Side-chain swaps in an antibody against ferredoxin III

The target is bacterial ferredoxin III: MAALTFTTRDGSPWTPSYLDTIDPETCIGCGRCVKVCARDVIELKGINEDDEMCDPFDDDEEIVRKISTVANGGDCVGCGACATVCGTSAQSHVTVEAAA

The starting antibody Fv, numbered sequentially along its heavy (H:) and light (L:) chains: VH: EVQLQQSGAELVRPGASVKLSCTASGFTFDREYIHWVKQRPEQGLEWIGRIIPDKGTARYAPKFQDKATITADTSSNTAYLQLSSLTSEDTAVYYCTRTHIGFLGRVPYWGQGTTLTVSS VL: DIQMTQTTSSLSASLGDRVTISCRASQDVYKYLNWYQQKPDGTVKLLIYYSSRLRSGVPSRFSGSGSGTDYSLTISNLEQEDIATYFCQQNYKKPLTFGGGTKVEIK

All structures and binding changes here are computed predictions, not lab measurements.

Mutant 1. Weaker or stronger in the model: the antibody with L:Tyr32Ala/L:Tyr49Val? L:Tyr32 rests on the target's Pro24 and Met53 (target residues carry no prefix), while framework residue L:Tyr49 lies against Asp23 and Glu25, hydrogen-bonding to Asp23. Result: Much weaker than the starting baseline, by prediction. No reliable pose emerges, perhaps because two small side chains cannot cover the surface the rings did.

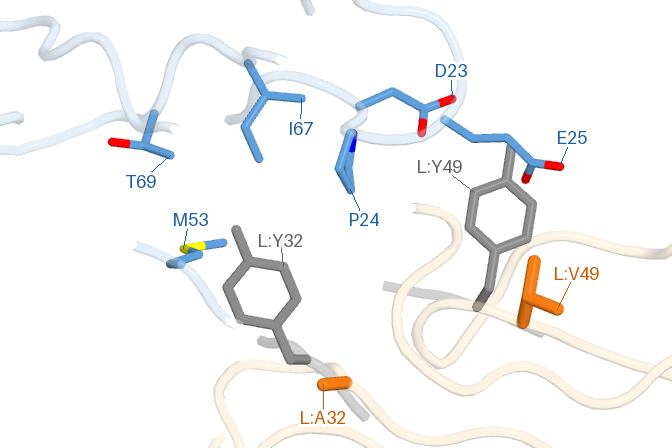
L:Tyr32Ala/L:Tyr49Val near Asp23, Pro24, Glu25 and Met53, with old side chains gray, new ones orange and target residues blue. The close-ups each come from a single predicted structure, whose polar contacts are dashed; only those that persist from model to model count as bonds in the text.

Mutant 2. Is H:Phe103Met/H:Gly105Asp/L:Tyr32Pro bad news for predicted binding? H:Phe103 presses against Glu25 and Arg65, its backbone and that of H:Gly105 hydrogen-bond to Asp51, and L:Tyr32 covers Pro24 and Met53. Result: Yes, predicted binding suffers badly. The pose is uncertain, but losing two rings and placing a carboxylate beside Asp51 are both plausible costs.

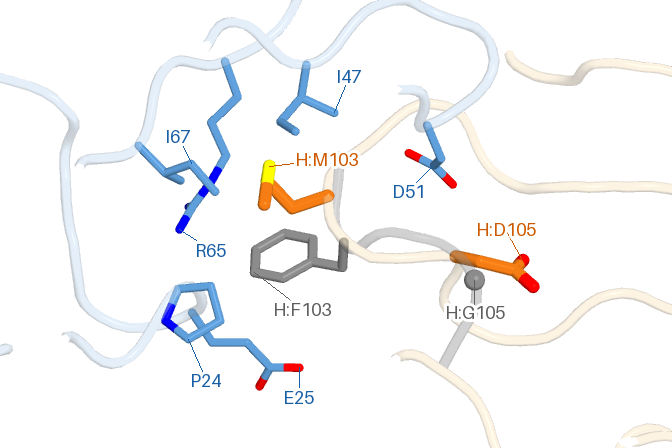
H:Phe103Met/H:Gly105Asp near Glu25, Asp51 and Arg65.

Mutant 3. Is H:Ile101Met/H:Phe103Asn/H:Leu104Tyr predicted to bind better or worse than the baseline? In CDR-H3, H:Ile101 touches Val64, H:Phe103 meets Glu25 and Arg65, and H:Leu104 nestles among Ile47, Glu52 and Met53. Result: Worse, as modelled, with no dependable placement. Asparagine offers less packing surface and tyrosine may crowd the leucine's niche, though the swaps cannot be judged separately.

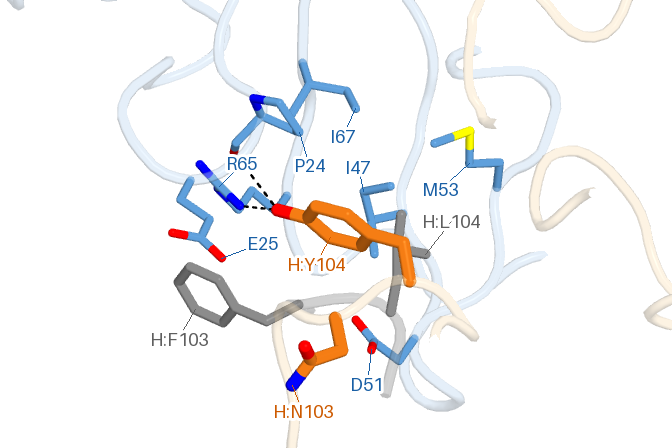
H:Phe103Asn/H:Leu104Tyr near Glu25, Ile47, Met53 and Arg65.

Mutant 4. Does L:Tyr32Asp/L:Tyr49Gly enhance computed binding? These are again the tyrosines lining the target's Asp23–Glu25 loop and Met53. Result: No, it reduces predicted binding and leaves the pose unresolved. Aspartate is a poor partner for proline and methionine, and glycine has no side chain, so lost packing is again the likely explanation.

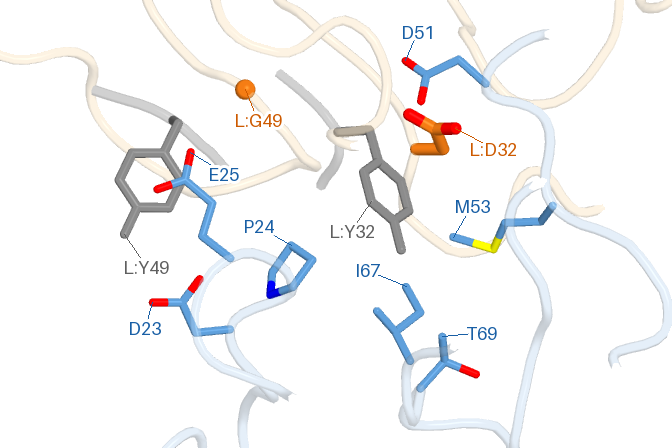
L:Tyr32Asp/L:Tyr49Gly near Asp23, Pro24, Glu25 and Met53.

Mutant 5. Suppose H:Tyr33Asn/H:Arg50Ser were introduced: what would happen to modelled binding? H:Tyr33 leans on Asp51 and hydrogen-bonds to the backbones of Glu49 and Asp51, while H:Arg50 forms a salt bridge with Asp50. Result: Little change is predicted, and the baseline stays. H:Asn33 only grazes Asp51, and H:Ser50 makes no lasting contact. Elsewhere, L:Tyr32 picks up Ile67 and H:Ile101 loses Val64. The salt bridge appears dispensable, perhaps because water competes well for surface charges.

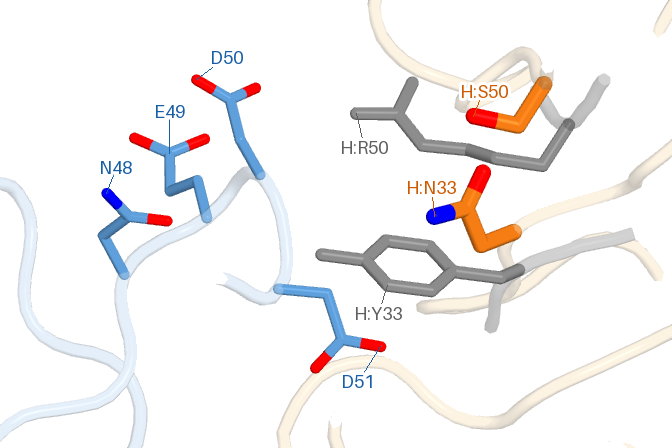
H:Tyr33Asn/H:Arg50Ser near Glu49, Asp50 and Asp51.

Mutant 6. Is predicted binding weaker or stronger with H:Tyr33Phe/H:Gly102Ala? H:Tyr33 bonds to the target backbone at Glu49 and Asp51, and H:Gly102 uses its own backbone to bond with Asp51 and Arg65. Result: Far weaker, the prediction says, with no trustworthy pose. Since position 33 tolerated losing its hydrogen bonds in mutant 5, suspicion falls on the glycine, where even a methyl group may crowd the loop.

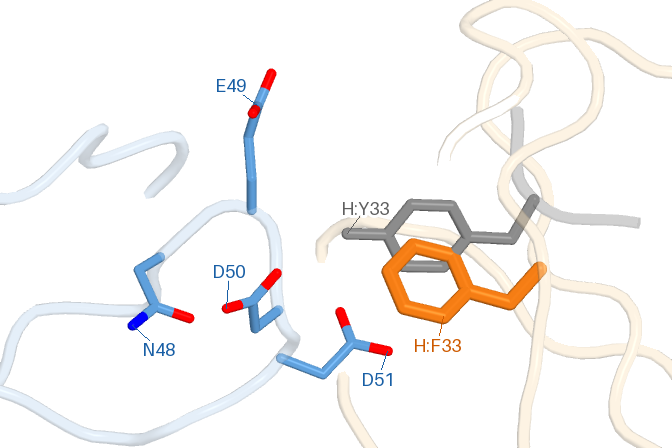
H:Tyr33Phe near Glu49, Asp50 and Asp51.

Mutant 7. Does H:Tyr33Leu/H:Gly102Met/H:Phe103Leu spell trouble for predicted binding? All three original residues contact Asp51; H:Gly102 and H:Phe103 also reach Arg65. Result: Yes, computed binding drops, and the complex is poorly defined. This fits a need for glycine at 102, although removing two aromatic rings could also be responsible.

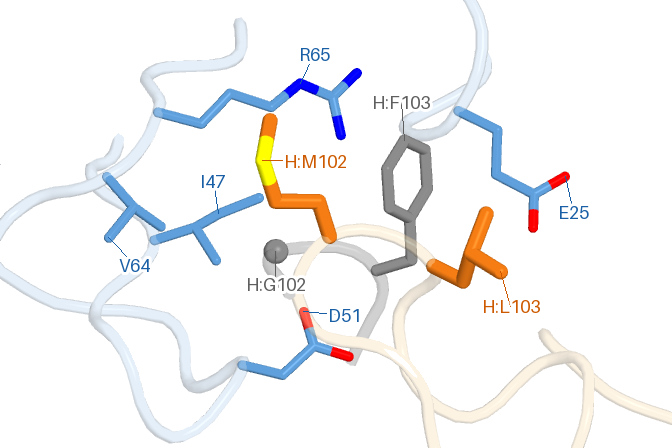
H:Gly102Met/H:Phe103Leu near Glu25, Asp51 and Arg65.

Mutant 8. Would H:Ile52Asn/H:Phe103Trp/H:Leu104Phe be expected to bind better or worse than the baseline? H:Ile52 just brushes Glu49, H:Phe103 lies against Glu25 and Arg65, and H:Leu104 sits by Ile47, Glu52 and Met53. Result: Much worse by prediction, without a clear binding mode. Enlarging two neighbors may overfill the space and displace their backbone hydrogen bonds to Asp51.

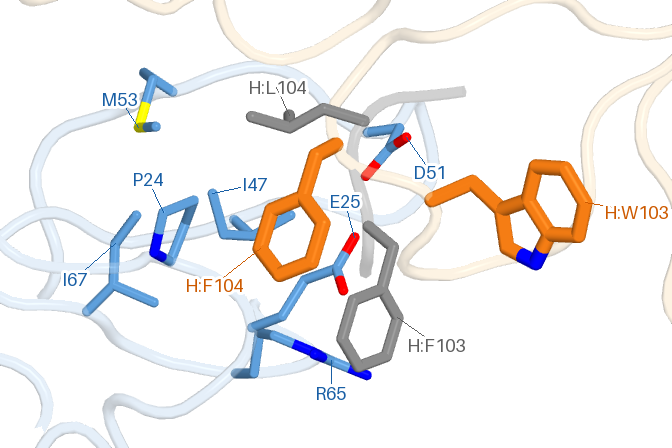
H:Phe103Trp/H:Leu104Phe near Ile47, Asp51, Met53 and Arg65.

Mutant 9. Does H:Ile101Asn/L:Lys94Asn enhance modelled binding? H:Ile101 makes a nonpolar contact with Val64, and L:Lys94, in CDR-L3, hydrogen-bonds to the Asp51 backbone. Result: No, expected binding falls sharply, and no firm pose is found. Asparagine is probably too polar for Val64, and it lacks lysine's reach and positive charge beside an acidic stretch. Either loss could matter.

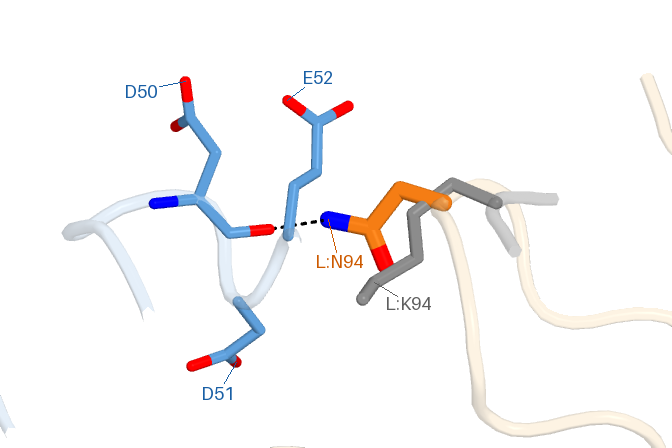
L:Lys94Asn near Asp50, Asp51 and Glu52.

Mutant 10. What would happen to computed binding with H:Phe103Tyr/L:Tyr32Trp? The existing rings lie against Glu25 and Arg65, and against Pro24 and Met53, respectively. Result: It is predicted to improve, and this becomes the baseline. H:Tyr103 keeps the phenylalanine's contacts, while L:Trp32 keeps the tyrosine's and adds Ile67. The broader indole plausibly covers this hydrophobic patch better, though the two swaps arrive together.

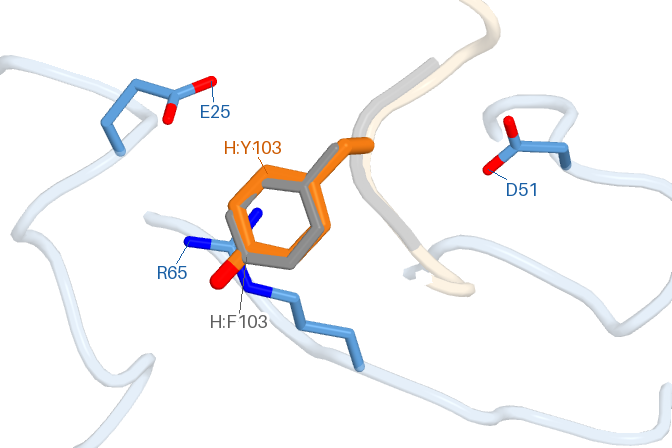
H:Phe103Tyr near Glu25, Asp51 and Arg65.

Mutant 11. Is predicted binding weaker or stronger with H:Tyr33His/L:Lys31Arg/L:Arg53Met? H:Tyr33 now bonds to the Glu49 backbone and touches Asp51, while L:Lys31 skims Thr21. L:Arg53, in CDR-L2, forms a salt bridge with Asp23 and hydrogen-bonds to Thr21 and the Ala90 backbone. Result: Stronger, as modelled, so all three swaps carry forward. H:His33 retains its predecessor's contacts and adds Asp50, L:Arg31 grazes Asp20 and Thr21, and L:Met53 rests on Thr21 and Asp23. The contacts do not clearly explain the gain, but another salt bridge appears expendable.

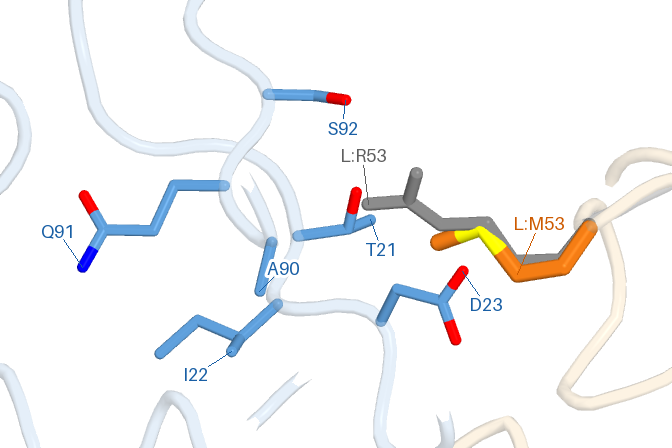
L:Arg53Met near Thr21, Asp23 and Ala90.

Mutant 12. Is H:Tyr103Phe/L:Met53Lys/L:Tyr92Leu bad news for modelled binding? H:Tyr103 meets Glu25 and Arg65, L:Met53 touches Thr21 and Asp23, and L:Tyr92 leans on the target's Met53. Result: No, the forecast is neutral, and the baseline stands. H:Phe103 makes the same contacts, suggesting the hydroxyl matters little. L:Lys53 hydrogen-bonds to Thr21 and Ser92, L:Arg31 settles onto Thr21, and L:Leu92 hardly reaches the target's Met53. Gains and losses may cancel.

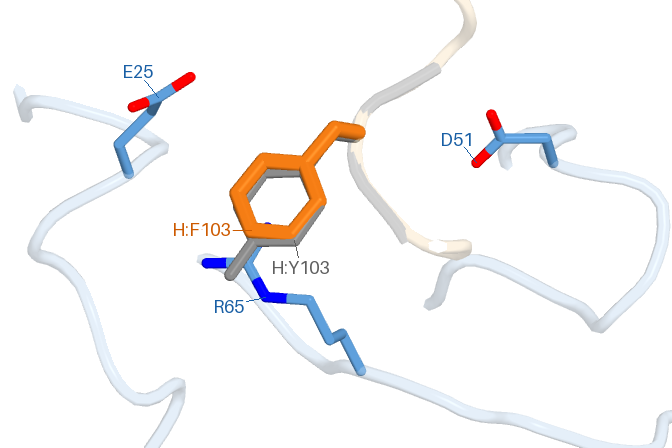
H:Tyr103Phe near Glu25, Asp51 and Arg65.

Mutant 13. Is H:Ile101Val/L:Tyr30Glu predicted to bind better or worse than the baseline? H:Ile101 currently touches Glu49 and Val64, whereas L:Tyr30, in CDR-L1, has no consistent partner. Result: Better, by prediction, giving a new baseline. H:Val101 keeps both contacts and adds Asp51, while L:Glu30 forms a salt bridge with Lys45. A snugger fit, a new charge pair on this largely acidic target, or both could account for it.

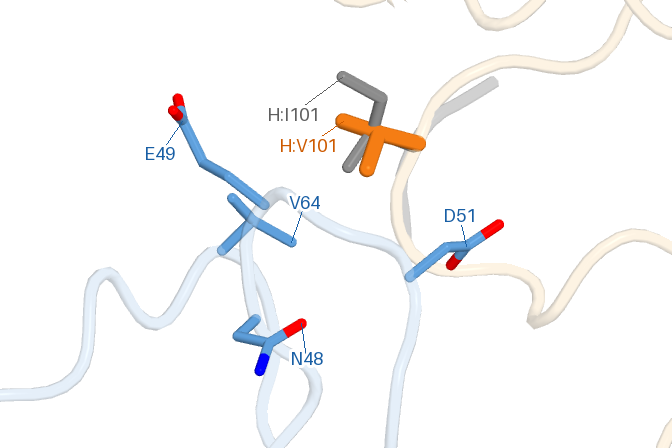
H:Ile101Val near Glu49, Asp51 and Val64.

Mutant 14. Does L:Tyr49Arg/L:Tyr50Lys enhance computed binding? L:Tyr49 hydrogen-bonds to Asp23 and lies along it and Glu25, while L:Tyr50 rests on Pro24. Result: No, predicted binding is greatly reduced, with no convincing pose, and the baseline stays. Positive charges might seem suited to this acidic loop, but flexible chains probably cannot replace the rings' flat surfaces.

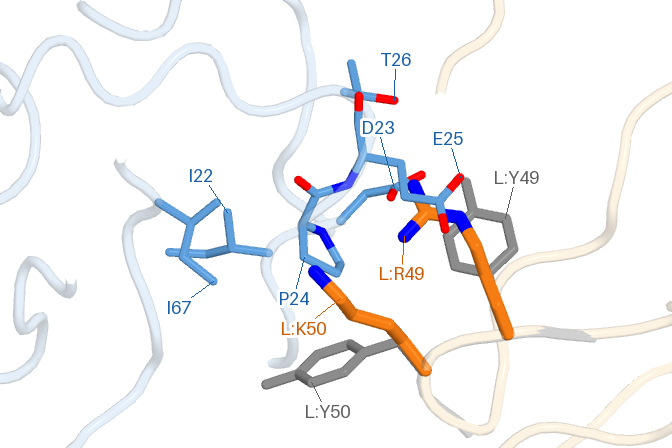
L:Tyr49Arg/L:Tyr50Lys laid onto the baseline's pose near Asp23, Pro24 and Glu25.

Mutant 15. Suppose H:Val101Trp/L:Tyr50Pro were introduced: what would predicted binding do? H:Val101 fits against Glu49, Asp51 and Val64, and L:Tyr50 against Pro24. Result: It is expected to weaken considerably, so neither swap is kept. H:Trp101 retains Glu49 and Val64 and bonds to the Glu49 backbone, but loses Asp51. L:Pro50 still touches Pro24, L:Tyr49 shifts its packing from Asp23 to Pro24, and L:Lys94 gains a bond to the Asp50 backbone. These modest shifts hardly explain the drop; crowding by tryptophan or strain from proline might.

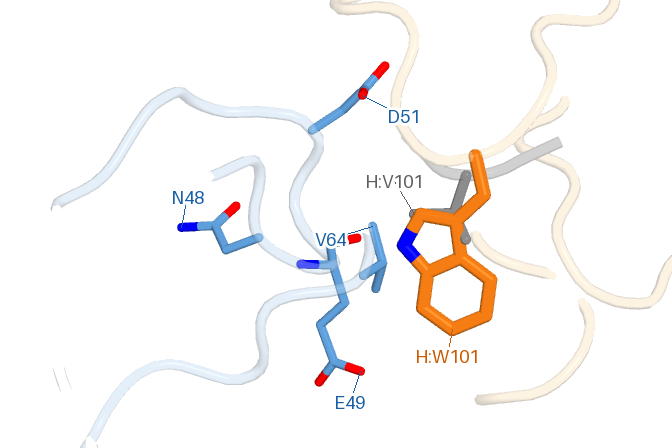
H:Val101Trp near Glu49, Asp51 and Val64.

The best design is mutant 13, which has a confidently modelled interface and is predicted to bind far better than the start: VH: EVQLQQSGAELVRPGASVKLSCTASGFTFDREHIHWVKQRPEQGLEWIGRIIPDKGTARYAPKFQDKATITADTSSNTAYLQLSSLTSEDTAVYYCTRTHVGYLGRVPYWGQGTTLTVSS VL: DIQMTQTTSSLSASLGDRVTISCRASQDVERWLNWYQQKPDGTVKLLIYYSSMLRSGVPSRFSGSGSGTDYSLTISNLEQEDIATYFCQQNYKKPLTFGGGTKVEIK

It carries H:Tyr33His/H:Ile101Val/H:Phe103Tyr and L:Tyr30Glu/L:Lys31Arg/L:Tyr32Trp/L:Arg53Met.

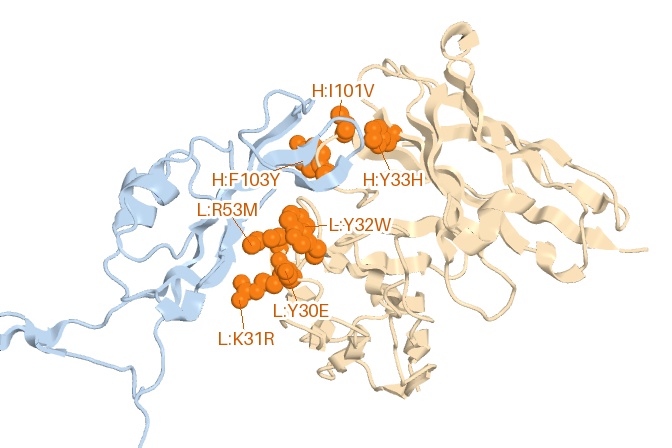
The final complex, with the target pale blue, the antibody pale orange and side chains that differ from the start as orange spheres.

So what does this target want? Every mutant combines swaps, so single-position preferences are inferences. The predictions favor a CDR-H3 whose backbone grips Asp51, with glycine at H:102 and H:105. Around that grip they favor a compact, branched hydrophobe at H:101 against Val64, phenylalanine or tyrosine at H:103 against Glu25 and Arg65, and leucine at H:104 by Ile47 and Met53.

On the light chain, they favor a large aromatic at L:32 over Pro24, Met53 and Ile67, and tyrosines at L:49 and L:50 along the Asp23–Glu25 loop. The best design also pairs L:Glu30 with Lys45, L:Lys94 with the Asp51 backbone, H:His33 with Glu49–Asp51, H:Arg59 with Glu52 and H:Arg106 with Glu25. H:33, H:50, L:53 and L:92 appear more forgiving.

The predictions argue against adding side chains to those glycines, placing bulky rings at H:101 or H:104, and trading the tyrosines along the Asp23–Glu25 loop for small or charged residues, however inviting the target's acidity looks.